Substitutions in a 64-residue minibinder against a heme-binding protein

The target is a heme-binding protein from Chloroflexota, possibly one domain of a longer chain.

Target sequence: MCPLFFLAYIGVSVIPTNRRFTMYDKPMLSLEQAQAAVAAMIADYNEDTNRRKVDMAVVDDAGNLLAYARMDRCLRPTFALRKAYTSAVRGMDTLAFSEQLSSQRRSIESFGDSQLIALPGGVVVMKEGAVVGAIGVGGLPSGIDDQSIAQAGLAAMNI

Starting minibinder, the first baseline: MEKIEPSKNKDGDQVGAMKDGDKIIVVLYKDGKPKVKRMTEDEYQAFLKLFNADDEEAYEKYFS

Folding the sequences together gives this model.
């Protein structure tokens, strides 16, 4: 391979300005952050094990699962996965989503996504104005109490 | 969202916190293990002063 060809390729850097598309950077949750959140949520649940059993999920901004745990003997259908998914794709806590549906008199079915759920217990994870993921907790009699455990998970992520 | 700035001491122990109603949820990671407590704002500020000063009373008083 001729050295002049390599120099010619390097020198061609002075070509006319090309139109460049914008490329954006985004922060992303790590597996380590997701695992830290689940560990904190388990510790928070264990402060009172007389409560109903819960499940706990952390998803990325696309709603893809990063980490999940279910307390032993959590036998009821719970919705941690759907709550986390909903918060990620809607960019808001599931409580806020429920309030939005009510204030707008809009049915959840109008979104065309059967995975959405408007029960409290989903918490959006934000960094610098961007959705980076979400947390969901399910199983307690009140979704507000599920949300409180999810908040402990969020606190552990050091976002 | 009601974020609270995370903290880290000299030993690498980490504190994260979030508001939850009128309480602060505080997660302490020590030796790779989390503990979770709910504090008033005043308790949290007192805890943080001890924690940031590397004072063991932070753990003994608030996470015993």
């Amino acid at each position: 391979m001729c050295p002049l060809f390599f120099l010619a390729y390097i020198g061609v850097s002075v070509i006319p300005t090309n139109r460049r598309f914008t490329m954006y950077d985004k922060p992303m949750l790590s597996l380590e952050q997701a695992q830290a959140a689940v560990a904190a949520m388990i510790a928070d649940y264990n402060e009172d094990t007389n409560r109903r059993k819960v499940d706990m999920a952390v998803v990325d901004d696309a709603g893809n699962l990063l980490a999940y745990a279910r307390m032993d003997r959590c036998l009821r259908p719970t919705f941690a996965l759907r709550k986390a998914y909903t918060s990620a794709v809607r960019g808001m806590d599931t409580l806020a989503f429920s309030e939005q549906l009510s204030s707008q008199r809009r049915s959840i079915e109008s979104f065309g996504d059967s995975q959405l759920i408007a029960l409290p217990g989903g918490v959006v994870v934000m960094k610098e104005g961007a959705v980076v993921g979400a947390i969901g907790v399910g199983g307690l009699p009140s979704g507000i109490d599920d949300q409180s455990i999810a908040q402990a998970g969020l606190a552990a992520m050091n976002i | 969202m009601e974020k609270i700035e995370p903290s880290k001491n000299k030993d690498g122990d980490q504190v994260g916190a979030m508001k939850d109603g009128d309480k602060i949820i505080v997660v302490l990671y020590k030796d790779g293990k989390p503990k979770v407590k709910r504090m008033t704002e005043d308790e949290y500020q007192a805890f943080l002063k001890l924690f940031n000063a590397d004072d063991e009373e932070a753990y003994e008083k608030y996470f015993s």

Every structure and binding outcome below is a computer estimate drawn from modelled interfaces; none has been measured.

1. Binder residue V36 lies on strand 4, against the target's A40 and D44. What does V36M do? It is predicted to be severely damaging, and the baseline stays as it is. Valine makes compact nonpolar contact with A40 and lies alongside D44. With methionine, the model no longer settles on a reliable binding arrangement, so no new contacts can be read. Methionine is longer than valine, and the space here may not accommodate the extra length.

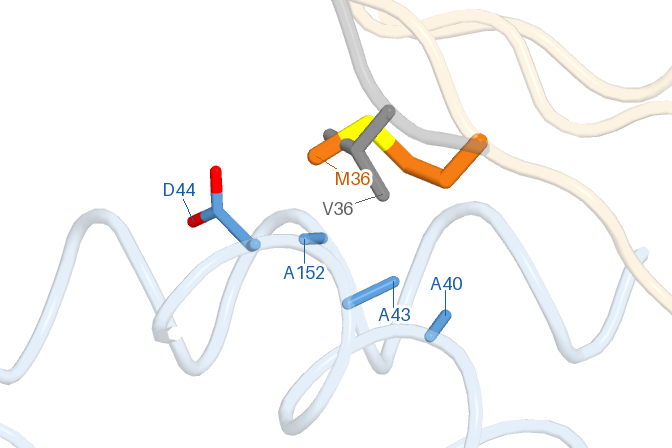
Close-up of V36M with the target's A40, A43, D44 and A152; the old side chain is gray, the new one orange and the target's residues blue. These views use one predicted model apiece and draw its polar contacts as dashes; the text follows the consensus of the predictions, so the two can differ.

2. K37, on strand 4, forms a salt bridge with the target's E47, while L48, on the binder's helix, has no steady contact with the target. What happens when K37R and L48I are made together? The mutant is predicted to bind better and becomes the baseline. R37 keeps the salt bridge with E47, as expected when one positive side chain replaces another, and I48 still touches nothing on the target. The contacts therefore do not explain the gain, and it cannot be assigned to either substitution.

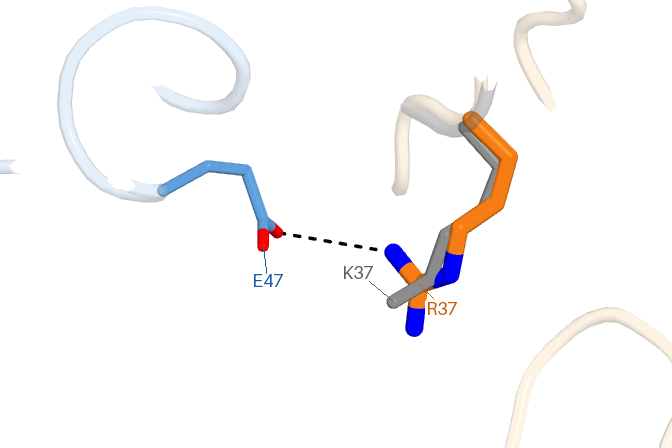
Close-up of K37R with the target's E47.

3. P34 and R38 both sit on strand 4. P34 rests on the target's A39 and A40; R38 has a salt bridge with D44 and hydrogen bonds to S148, including its backbone. What is the effect of P34I with R38E? Predicted affinity falls sharply, and the baseline is kept. The model finds no dependable placement for this mutant. One likely contributor is charge: E38 would bring a negative side chain towards the negative D44. P34I changes at the same time, however, so its share is unknown.

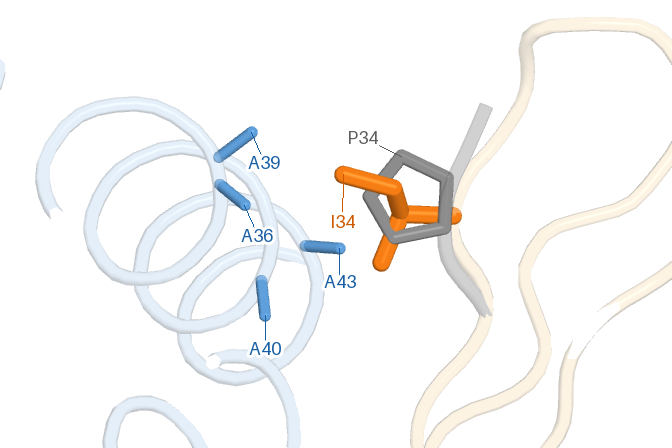
Close-up of P34I, the mutant laid onto the earlier design's pose, with the target's A36, A39, A40 and A43.

4. I25, on strand 3, lies against the target's Q151 and A152. Can a polar side chain of moderate size serve there, as in I25Q? The predicted effect is strongly negative, and the substitution is dropped. Isoleucine offers a nonpolar surface to A152 and to the side chain of Q151. With glutamine the model gives no trustworthy pose. The probable reason is polarity: glutamine gives up nonpolar contact that isoleucine supplies.

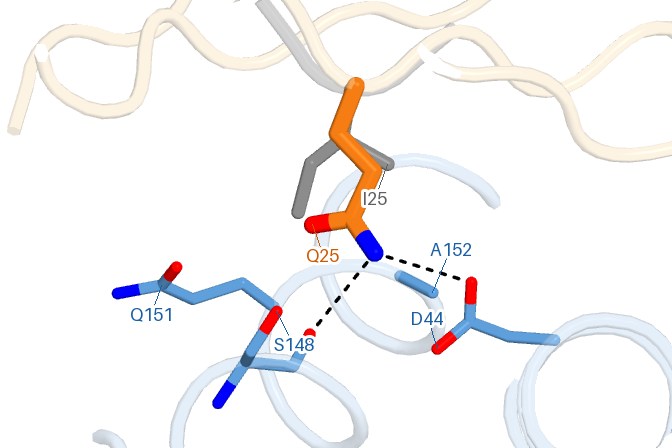
Close-up of I25Q with the target's D44, S148, Q151 and A152.

5. K19, on strand 2, only grazes the target's Q151, and V36 in the current baseline contacts D44. How does the double mutant K19E, V36I rank? Much lower, so the baseline stands. E19 still only grazes Q151, whereas I36 reaches A40, A43 and D44, more of the target than valine did. Elsewhere, R37 loses its salt bridge with E47, which may account for part of the fall. The extra contact at position 36 evidently does not compensate, but the pair does not show which substitution does the harm.

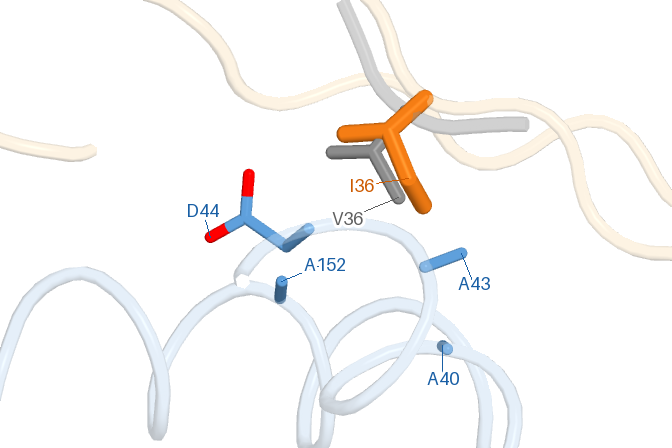
Close-up of V36I with the target's A40, A43, D44 and A152.

6. Y29, on strand 3, sits on the target's A36 and hydrogen-bonds to that residue's backbone. What if the hydroxyl is removed, as in Y29F? The substitution is predicted to be tolerated, with affinity about level, and the baseline does not change. F29 loses the hydrogen bond but still covers A36 and now also meets A156. A plausible reading is that the aromatic ring's added nonpolar contact offsets the lost polar one.

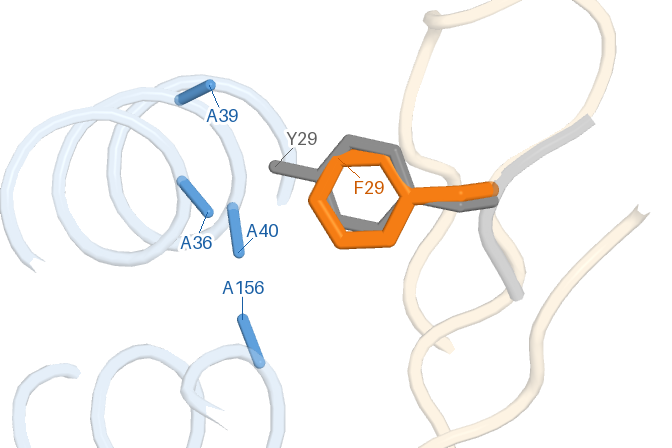
Close-up of Y29F with the target's A36, A39, A40 and A156.

7. D20, on strand 2, contacts the target's S148 and hydrogen-bonds to it. Does the negative charge matter, or will the neutral D20N do? The mutant ranks about level with the baseline, which is retained. N20 leaves S148 and turns to Q151, making a hydrogen bond and close contact there. One polar partner is exchanged for another, which may be why little changes; the charge itself does not appear to be needed.

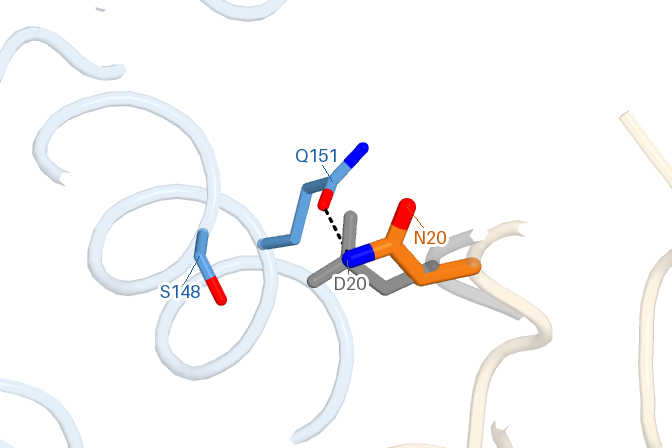
Close-up of D20N with the target's S148 and Q151.

8. E43 is on the binder's helix, away from the target. Does E43Q, which removes its negative charge, alter binding? Essentially no change is predicted, and the baseline remains. Neither the glutamate nor the glutamine has a steady contact with the target. A neutral result is what one would expect from a side chain that takes no direct part in the interface.

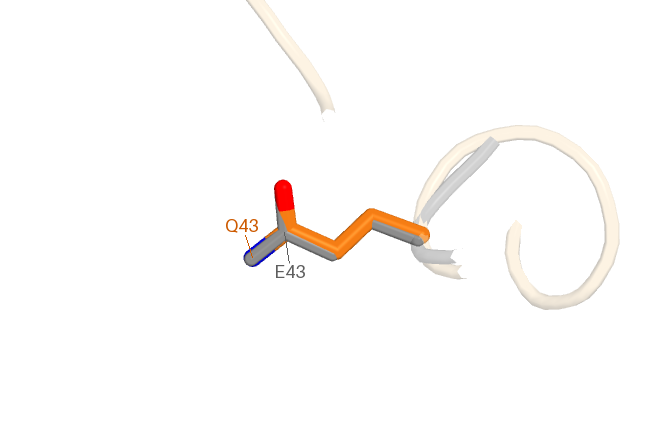
Close-up of E43Q, with no target residue close enough to be drawn.

9. K3, in the loop near the start of the binder, brushes the target's I159; V36 lies beside D44. What does the nonpolar pair K3I, V36I achieve? It is predicted to bind far worse, and the baseline is unchanged. Locally the contacts look fuller: I3 rests on I159, and I36 touches A40, A43 and D44. Yet D20 loses its close contact with S148, and V27 its contact with A40. The local gains may come at the expense of the neighbouring fit. V36I has now appeared in two failing pairs, though never alone.

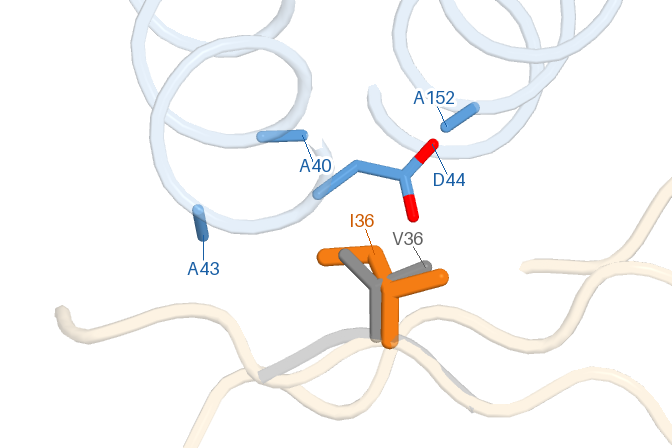
Close-up of V36I with the target's A40, A43, D44 and A152.

10. D20N and Y29F were each tried singly on this same baseline. What happens when they are combined? The predicted effect is positive, and the double mutant becomes the baseline. N20 hydrogen-bonds to Q151 in place of S148, and F29 lies on A36 and A156 without the tyrosine's hydrogen bond. Around them, K3 gains contact with I159, I25 with A155 and V36 with A40. Since neither substitution helped alone, the gain belongs to the pair, perhaps through this wider nonpolar contact.

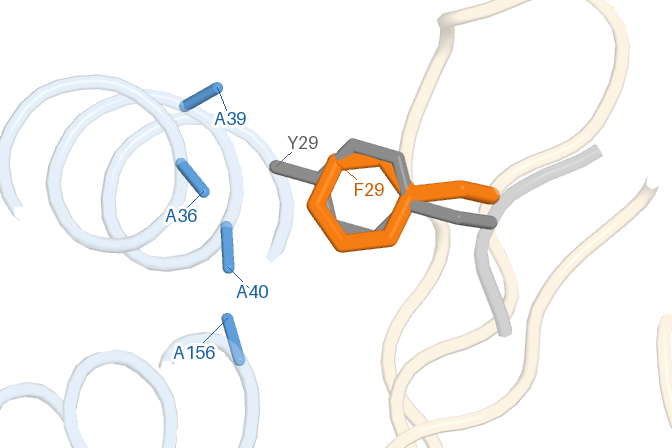
Close-up of Y29F with the target's A36, A39, A40 and A156.

11. M1, in the opening loop, contacts the target's Q151 and L154, and G16, on strand 2, just reaches A155. Do M1L and G16I improve matters? Predicted affinity hardly moves, so neither is carried forward. L1 keeps L154 but loses Q151. I16 finds N158, and K3 also gains N158, while P6 loses N158, I25 loses A152 and V27 loses A40. Gains and losses seem roughly to balance, and the two substitutions cannot be judged separately.

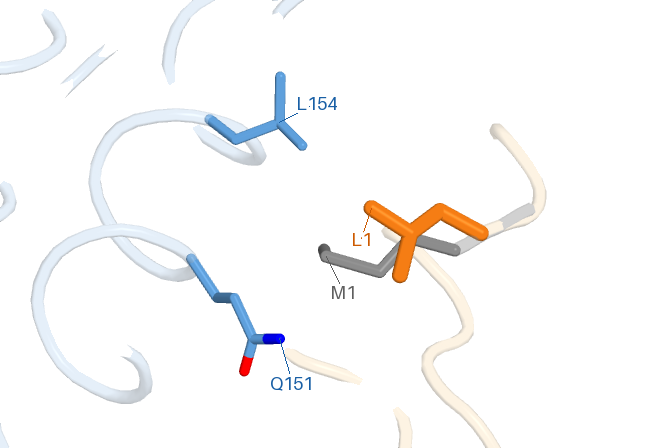
Close-up of M1L with the target's Q151 and L154.

12. G16 has little side chain to offer, and R38 holds D44 by a salt bridge and S148 by hydrogen bonds. What follows from G16L with R38K? The mutant ranks about equal to the baseline, which stays. L16 covers A156 and N158, and K3 gains a hydrogen bond to N158. K38 keeps the salt bridge with D44 but loses the hydrogen bonds to S148; P6 loses N158 and V27 loses A40. Lysine preserves arginine's charge but not all its hydrogen bonding, which may offset any benefit from L16.

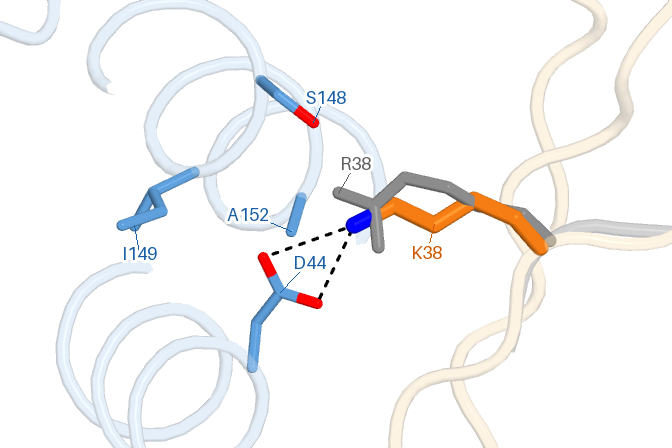
Close-up of R38K with the target's D44, S148, I149 and A152.

13. P6, in the binder's first loop, rests on the target's N158. Would a polar partner, P6N, do more? No real difference is predicted, and the baseline holds. N6 stays against N158 and adds a hydrogen bond to it. The extra bond brings no predicted benefit, and the contacts do not show why; this position simply appears to accept either side chain.

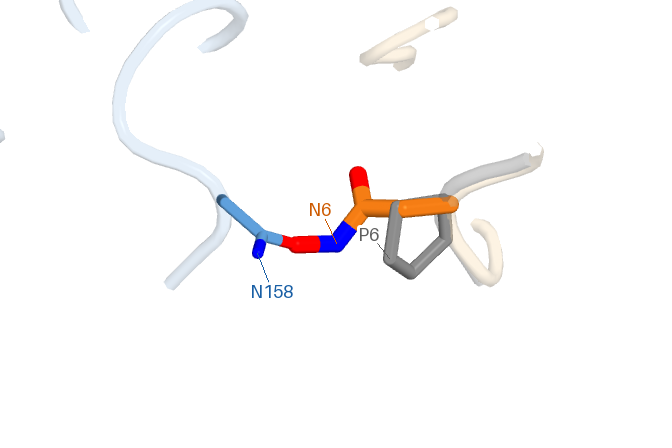
Close-up of P6N with the target's N158.

14. V27, on strand 3, faces three alanines of the target: A40, A155 and A156. How does V27Q fare? It is predicted to be severely damaging, and it is rejected. The modelled binder takes up a different pose, in which Q27 hydrogen-bonds to the backbone of L140 and P141, and its contacts with the three alanines are gone. Glutamine's polar end is probably a poor match for that nonpolar surface.

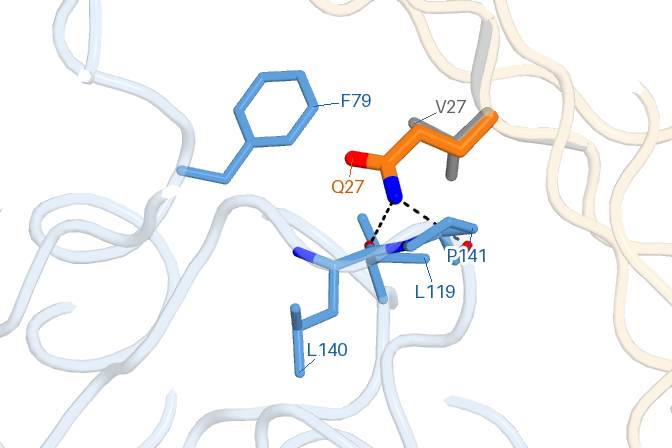
Close-up of V27Q, the old binder laid onto the new pose, with the target's F79, L119, L140 and P141.

15. M18, on strand 2, lies on the target's L154 and A155; R38 again binds D44 and S148. What is the result of M18F with R38K? Predicted affinity drops steeply, and the baseline is kept. F18 retains L154 and A155 and adds Q151, but the pose shifts. K38 now only skims S148 and loses its salt bridge with D44, M1 leaves Q151 and L154, and K3 leaves I159. The bulky aromatic ring may displace the binder, though R38K changes too and the blame cannot be divided.

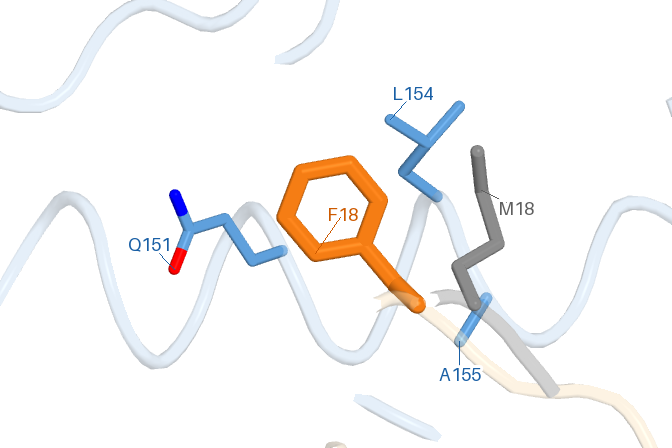
Close-up of M18F with the target's Q151, L154 and A155.

16. K3 hydrogen-bonds to the backbone of the target's I159 and lies against that residue, despite the like charge of K127 nearby. V27 covers A40, A155 and A156. Does the more nonpolar pair K3I, V27I help? It ranks far lower, and the baseline survives. I3 only glances off I159, while I27 keeps its three alanines and adds A152. M18 gains Q151, but V36 loses A152. Loss of lysine's hydrogen bond is a possible cause, since isoleucine's side chain cannot form one; V27I remains an untested suspect.

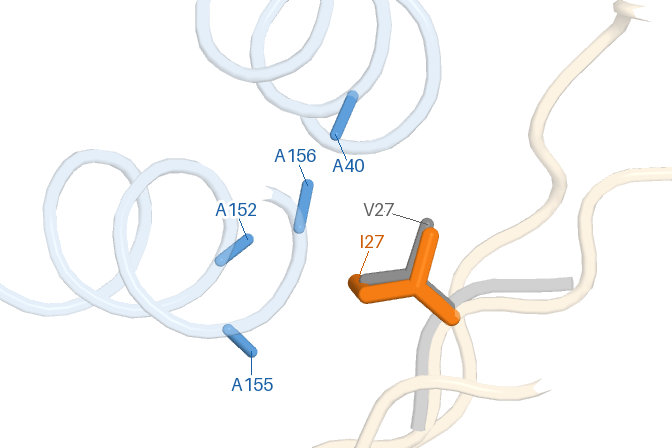
Close-up of V27I with the target's A40, A152, A155 and A156.

17. R37 forms a salt bridge with the target's E47. Can an uncharged side chain replace it, as in R37M? The mutant is predicted to bind worse, by a clear but not extreme margin, and the baseline stays. M37 has no steady contact with the target. Here a single substitution removes a single charged pairing, so the lost attraction to E47 is the likeliest explanation.

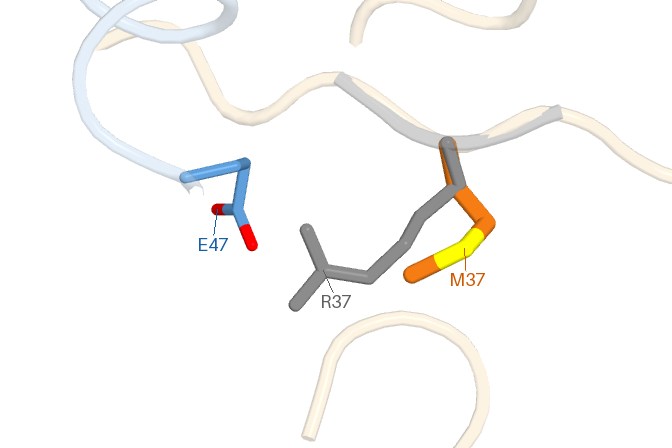
Close-up of R37M with the target's E47.

18. V36 now touches the target's A40, D44 and A152. D44 is negative, so might a positive side chain, V36K, gain from it? The predicted effect is strongly negative, and valine is retained. The model has no reliable pose for this mutant, so a pairing with D44 cannot be confirmed. Lysine, like methionine, is much longer than valine, and the same shortage of room may apply; its charge is also ill suited to the two alanines.

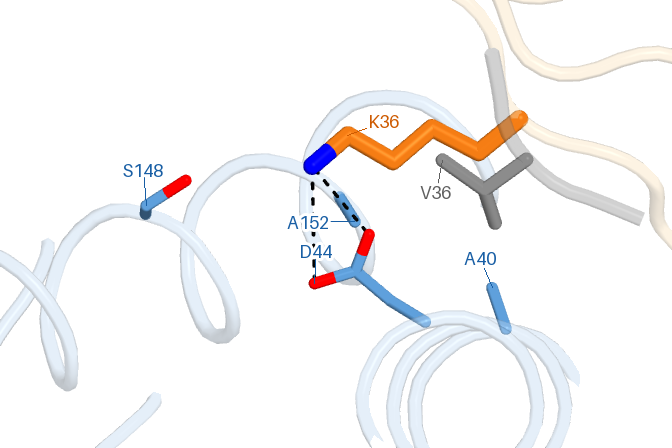
Close-up of V36K with the target's A40, D44, S148 and A152.

19. G16L was seen earlier only alongside R38K. What does it do alone, with R38 intact? It is predicted to be advantageous, and the mutant becomes the baseline. G16 merely reached A155, while L16 lies on A156 and N158. K3 gains contact and a hydrogen bond with N158 and moves out of K127's range. P6 loses N158 and V27 loses A40, but the balance is favourable. Leucine probably helps by supplying nonpolar surface that glycine lacks. The comparison also suggests that R38K had been cancelling this benefit.

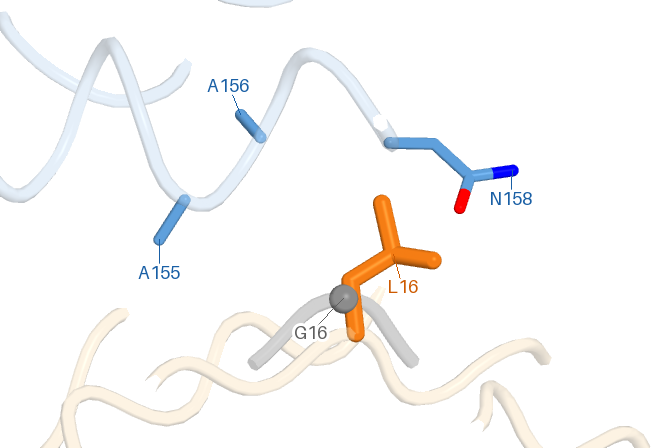
Close-up of G16L with the target's A155, A156 and N158.

The best design overall is this last mutant, which carries G16L, D20N, Y29F, K37R and L48I and is predicted to bind far better than the starting design.

Final minibinder: MEKIEPSKNKDGDQVLAMKNGDKIIVVLFKDGKPKVRRMTEDEYQAFIKLFNADDEEAYEKYFS

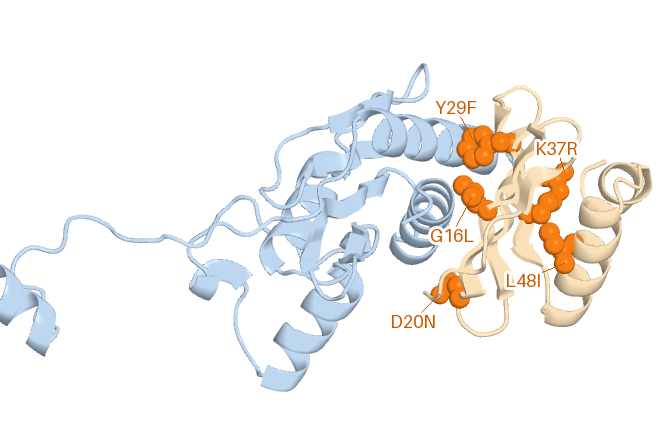
The whole final complex, with the target pale blue, the binder pale orange and the side chains that differ from the start shown as orange spheres.

What does this target want from a binder? The predictions favor a compact, nonpolar centre flanked by well-placed charges. At the centre, binder positions 25, 27 and 36 meet an alanine-rich surface that includes the target's A40, A152, A155 and A156. Isoleucine suits position 25 and valine position 27; glutamine is predicted to be severely damaging at either. Position 36 favors valine: methionine and lysine both fail alone, and isoleucine fails in two pairs, so longer or larger side chains are best avoided there, with some doubt about isoleucine.

Around this centre, position 16 favors leucine over glycine, while isoleucine was tried only with M1L and gave no net change. Position 29 accepts either aromatic residue, and position 20 either aspartate or asparagine; F29 and N20 are favored as a pair, not individually.

On the charged side, position 37 favors a positive side chain facing the target's E47, and losing it is costly. Arginine at position 38 reaches both D44 and S148. Lysine looks like a weaker substitute, and glutamate is a poor prospect beside D44, although neither was tested alone. Keeping K3, M18 and P34 is the cautious choice, because changes there failed only in company with others. Positions 6 and 43 tolerate the single substitutions tried, so they offer freedom but no predicted gain.

The broader lesson is that more contacts do not guarantee a better prediction. Several mutants gained neighbours at the altered position and still ranked far lower, so a substitution is best judged by what the rest of the interface keeps as well as by what the new side chain touches.